Researcher: The target is a DUF7718 domain-containing protein from unclassified Ignavibacteria.

Target sequence: MIKKVIKIPLDKDSRIIVVFQRERNEIANFVVVLETKLMDLEVKLEEWRQVLRFDSAHGYPHMDKMDKHGNKTEVIKFDYLTNKEALTISIDLIKNNYKDFVKSFLRNNGD

Starting nanobody: QVQLQESGGGLVQPGGSLRLSCAASGTIYKLALSGWYRQAPGKERELVASILRRGLLKYAESVEGRFTISRDNVKNTLYLQMNSLKPEDTAMYYCRDVVGSSWGQGTQVTVSS

Modeller: All structures and binding outcomes here are computed, not measured.

Researcher: Numbering each chain sequentially, the first step mutates the binder's leucine 56 to serine and valine 98 to alanine. Leu56 grazes target Ile89; Val98 rests on target Met63 and Phe78. Would this strengthen the grip?

Modeller: No, the predicted grip weakens, and no reliable pose emerges. Both mutations remove hydrophobic surface, so either could be responsible.

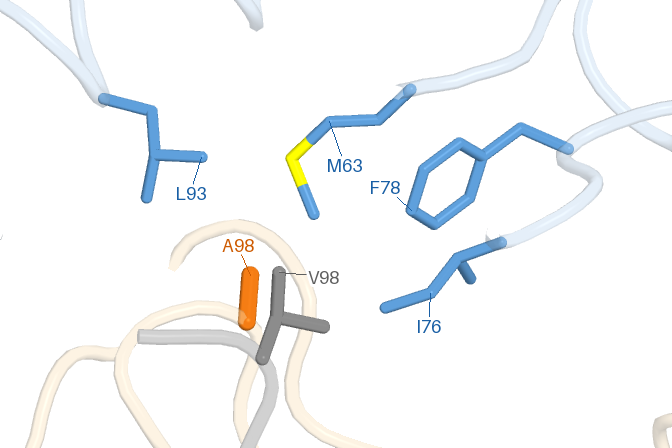
Valine 98 to alanine beside target Met63, Ile76, Phe78 and Leu93, with the old side chain gray, the new orange and the target blue. Only one of the repeated predictions is pictured each time, with dashes for its possible hydrogen bonds; the text counts only contacts that most of the models share.

Researcher: Is leucine 52 to phenylalanine with valine 98 to threonine an upgrade or a downgrade? Leu52 lies against target Leu81 and Ile89, Val98 against Met63 and Phe78.

Modeller: Neither; a predicted sideways move. Phe52 adds target Tyr80, while Thr98 shifts to Ile76 and loses a backbone hydrogen bond to Lys65. Gains and losses may cancel.

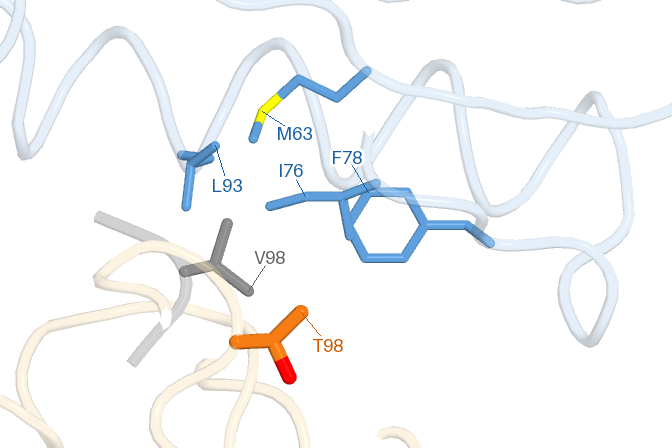
Valine 98 to threonine near target Met63, Ile76, Phe78 and Leu93.

Researcher: Binder Gly100 only brushes target Lys65. Which binds more tightly, glycine 100 to serine or the running best?

Modeller: They look equivalent in the predictions. Serine also offers Lys65 little contact.

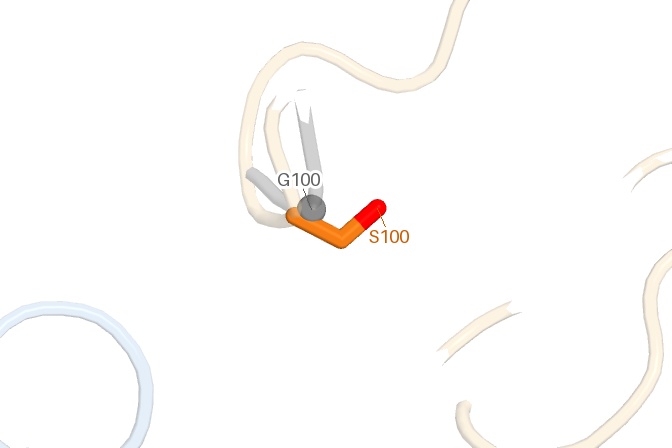
Glycine 100 to serine, with no target residue close enough to draw.

Researcher: Does binding rise after leucine 33 to isoleucine and serine 101 to glycine? Leu33 contacts target Phe78 and Ile89; Ser101 hydrogen-bonds to target Lys65 and Glu74.

Modeller: No, predicted binding stays flat. Ile33 keeps both partners and Gly101 loses the hydrogen bonds, which suggests they are dispensable here.

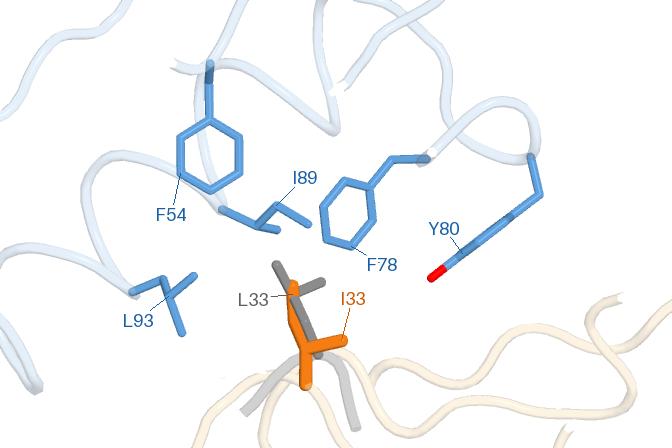
Leucine 33 to isoleucine among target Phe54, Phe78, Tyr80, Ile89 and Leu93.

Researcher: Binder Tyr29 skims target Asn97. Which way, if any, would tyrosine 29 to threonine move binding?

Modeller: It is expected to stay put. Thr29 nestles against Asn97 and hydrogen-bonds to it, perhaps merely replacing a bond to water.

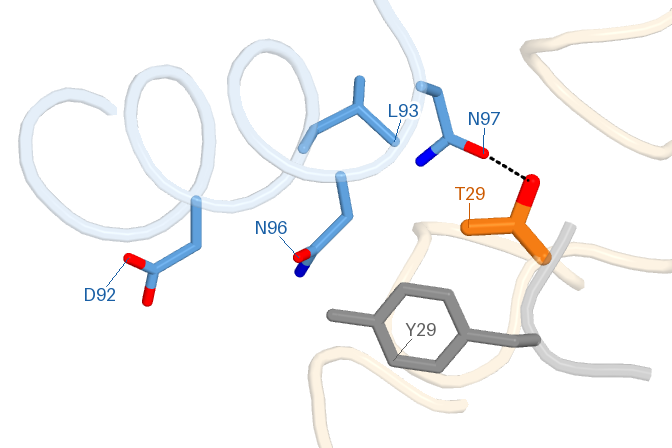
Tyrosine 29 to threonine near target Asp92, Leu93, Asn96 and Asn97.

Researcher: Is serine 50 to proline with leucine 56 to serine worse than the running best? The old residues lightly touch target Tyr80 and Ile89, respectively.

Modeller: Yes, it is predicted to be worse, with no dependable pose. Proline may distort the binder's strand, though Ser56 is also suspect, having now featured in two setbacks.

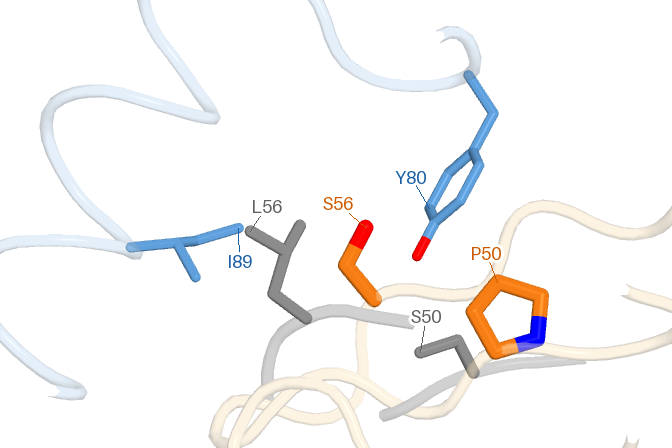
Serine 50 to proline and leucine 56 to serine near target Tyr80 and Ile89.

Researcher: Would serine 101 to tyrosine, replacing the hydrogen-bond partner of target Lys65 and Glu74, strengthen the grip?

Modeller: No, predicted binding stays roughly where it was. The ring covers target Met63, Lys65, Glu74, Ile76 and Phe101, but binder Val98 and Val99 lose their backbone bonds to Lys65, possibly offsetting that.

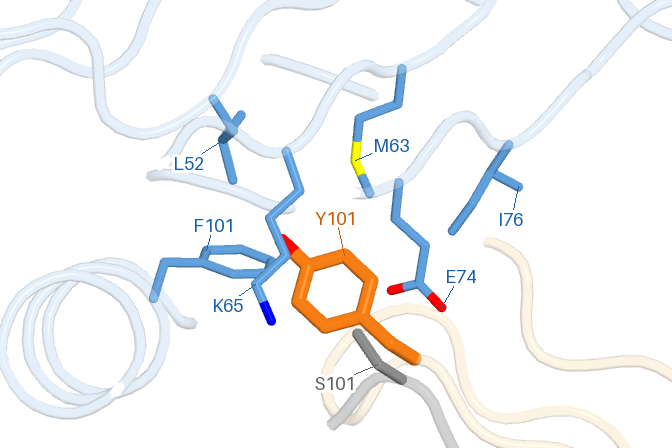
Serine 101 to tyrosine among target Leu52, Met63, Lys65, Glu74, Ile76 and Phe101.

Researcher: Is valine 98 to tyrosine with valine 99 to alanine an upgrade or a downgrade? Both valines bond to target Lys65 through their backbones; Val98 contacts Met63 and Phe78, and Val99 contacts Asn97 and Phe101.

Modeller: A predicted downgrade, with the pose uncertain. Tyrosine may crowd its site, or alanine may leave a gap.

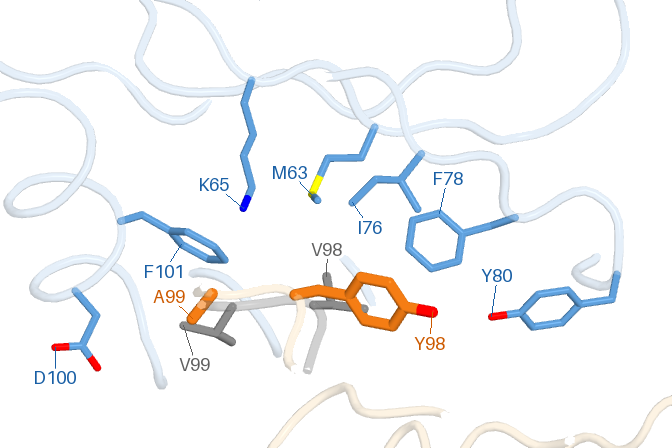
Valine 98 to tyrosine and valine 99 to alanine near target Met63, Lys65, Ile76, Phe78 and Phe101.

Researcher: Take leucine 52 to lysine with serine 101 to glutamate. Leu52 meets target Leu81 and Ile89; Ser101 bonds to Lys65 and Glu74. Does this or the running best bind more tightly?

Modeller: The running best, by a wide predicted margin. The variant has no convincing pose. Target Glu74 may repel the glutamate, or lysine may sit poorly among hydrophobic neighbours.

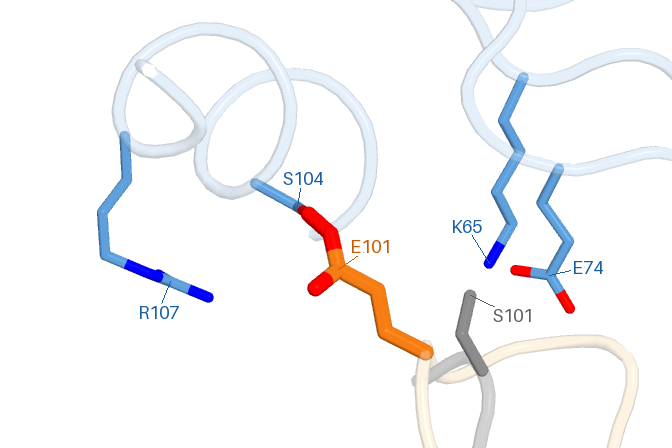
Serine 101 to glutamate near target Lys65, Glu74, Ser104 and Arg107.

Researcher: Does binding rise after alanine 32 to tryptophan and arginine 96 to leucine? Ala32 grazes target Leu93 and Asn97; Arg96 leans on target Ile76 and forms a salt bridge with Glu74.

Modeller: Yes, predicted binding rises, and this becomes the running best. Trp32 hydrogen-bonds to target Asp92 and lies along Leu93 and Asn96. Leu96 gives up the salt bridge but keeps Ile76, a natural hydrophobic partner. Either mutation could supply the gain.

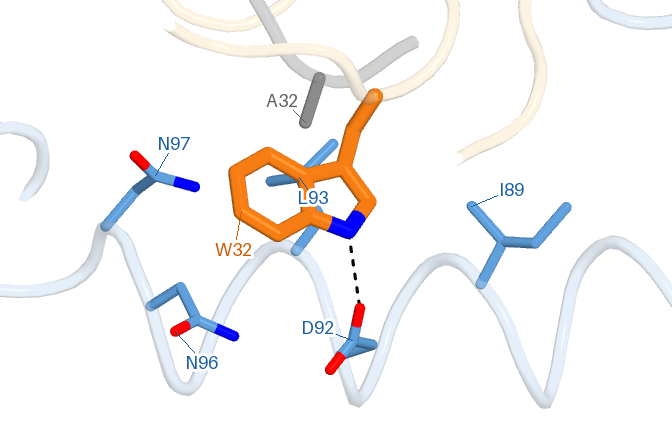
Alanine 32 to tryptophan beside target Ile89, Asp92, Leu93, Asn96 and Asn97.

Researcher: Which way would leucine 33 to valine with serine 101 to glutamate move binding? Leu33 contacts target Phe78 and Ile89; Ser101 now bonds to Lys65 and touches Glu74.

Modeller: Sharply downward in the predictions, leaving no trustworthy pose. Both large drops so far share Glu101, consistent with repulsion from target Glu74, though it never appears alone.

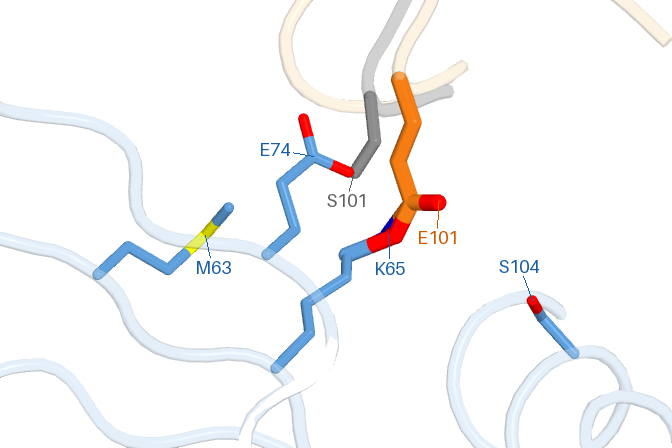
Serine 101 to glutamate near target Met63, Lys65, Glu74 and Ser104.

Researcher: Binder Val99 now sits against target Leu93 and Asn97. Is valine 99 to arginine worse than the running best?

Modeller: Yes, its modelled binding is worse. Arg99 keeps only Asn97, and binder Val98 leaves target Met63, though a salt bridge appears between binder Glu44 and target Lys77. A long, charged side chain probably fits this partly hydrophobic spot poorly.

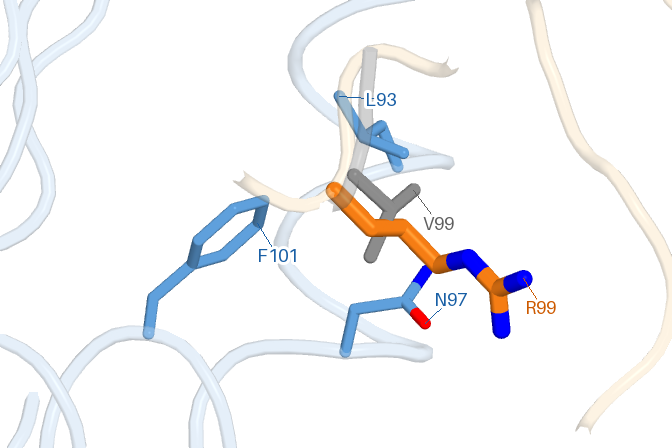
Valine 99 to arginine near target Leu93, Asn97 and Phe101.

Researcher: Would leucine 33 to isoleucine with glycine 100 to serine strengthen the grip? Leu33 rests on target Phe78 and Ile89, while Gly100 brushes Lys65.

Modeller: Yes, predicted binding strengthens, and both carry forward. Ile33 moves onto target Leu93, Ser100 stays peripheral, and binder Ser50 replaces Tyr37 in hydrogen-bonding to target Tyr80. Neither mutation brought a gain in earlier variants, so context seems to matter.

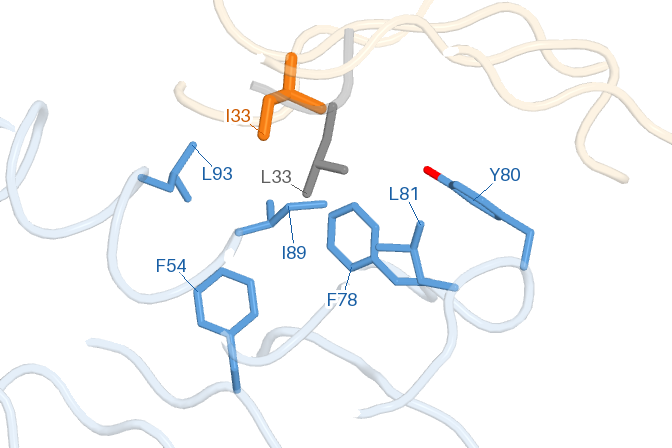
Leucine 33 to isoleucine among target Phe54, Phe78, Tyr80, Leu81, Ile89 and Leu93.

Researcher: Binder Leu96 contacts target Ile76. Is leucine 96 to tyrosine an upgrade or a downgrade?

Modeller: A large predicted downgrade, although Tyr96 keeps Ile76 and hydrogen-bonds to target Glu74. The contacts don't explain it; perhaps a rigid ring fits less easily than leucine or arginine.

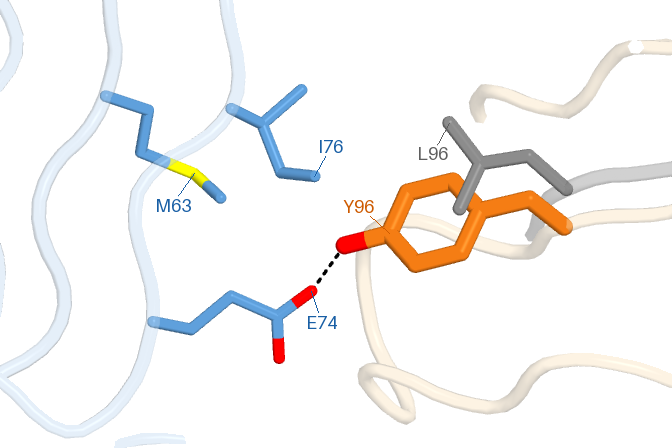
Leucine 96 to tyrosine beside target Met63, Glu74 and Ile76.

Researcher: Binder Trp32 lies along target Leu93 and Asn96. Which binds more tightly, tryptophan 32 to glycine or the running best?

Modeller: The glycine variant, by prediction, so it becomes the running best. Gly32 makes no lasting contact, but binder Leu52 gains target Tyr80 and Leu81. Removing the bulk may let neighbouring loops settle; the ring seems unnecessary here.

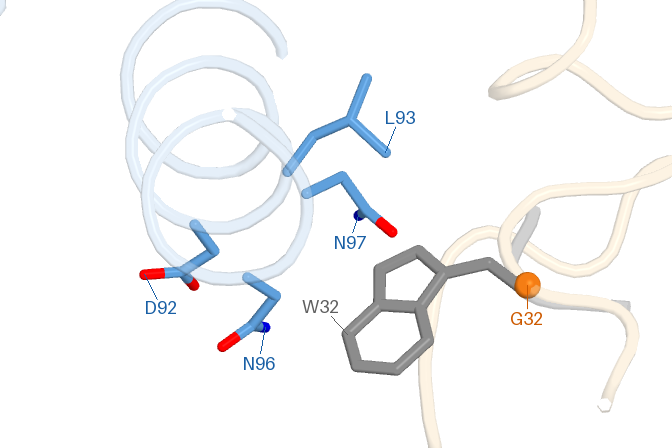
Tryptophan 32 to glycine near target Asp92, Leu93, Asn96 and Asn97.

Researcher: Does binding rise after leucine 52 to arginine, replacing that contact with target Tyr80 and Leu81?

Modeller: Yes, predicted binding rises, and the mutation is kept. Arg52 lies against target Ile89 and forms a salt bridge with Asp92, as does binder Arg53, while binder Lys58 loses its bridge to target Glu85. Arginine probably suits the site because its stem covers hydrophobic surface while its tip reaches the acid.

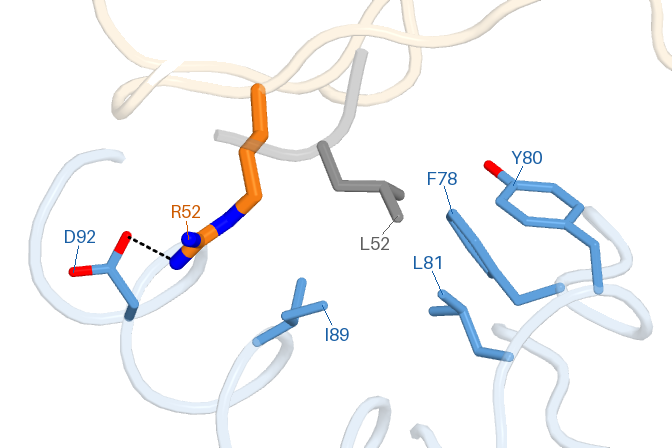
Leucine 52 to arginine near target Phe78, Tyr80, Leu81, Ile89 and Asp92.

Researcher: Which design is best overall?

Modeller: That one, carrying Gly32, Ile33, Arg52, Leu96 and Ser100. It has a confident modelled interface and is predicted to bind far better than the start.

Final sequence: QVQLQESGGGLVQPGGSLRLSCAASGTIYKLGISGWYRQAPGKERELVASIRRRGLLKYAESVEGRFTISRDNVKNTLYLQMNSLKPEDTAMYYCLDVVSSSWGQGTQVTVSS

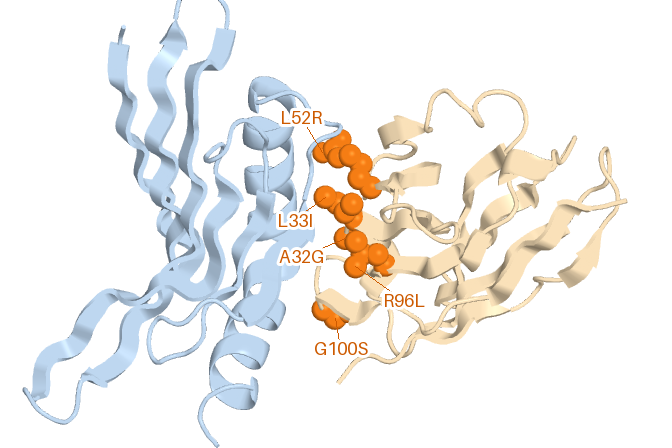
The final complex, target pale blue and binder pale orange, with side chains that differ from the start as orange spheres.

Researcher: What does this target want from a binder?

Modeller: The predictions favor aliphatic side chains on its hydrophobic surface: binder Ile33 on target Phe78 and Leu93, Leu96 on Ile76, Val98 on Met63, Ile76 and Phe78, and Val99 on Asn97 and Phe101. Binder Leu47, Ser50, Leu57 and Lys58 surround target Tyr80.

At the polar margins, they favor binder arginines at 52 and 53 facing target Asp92, with hydrogen bonds from binder Val99's backbone and Ser101 to target Lys65. Binder position 32 fares better with glycine than tryptophan.

They argue against tyrosine at binder position 96 and arginine at 99. On evidence from paired mutations only, they also discourage glutamate at 101, serine at 56, and large size changes at 98 and 99.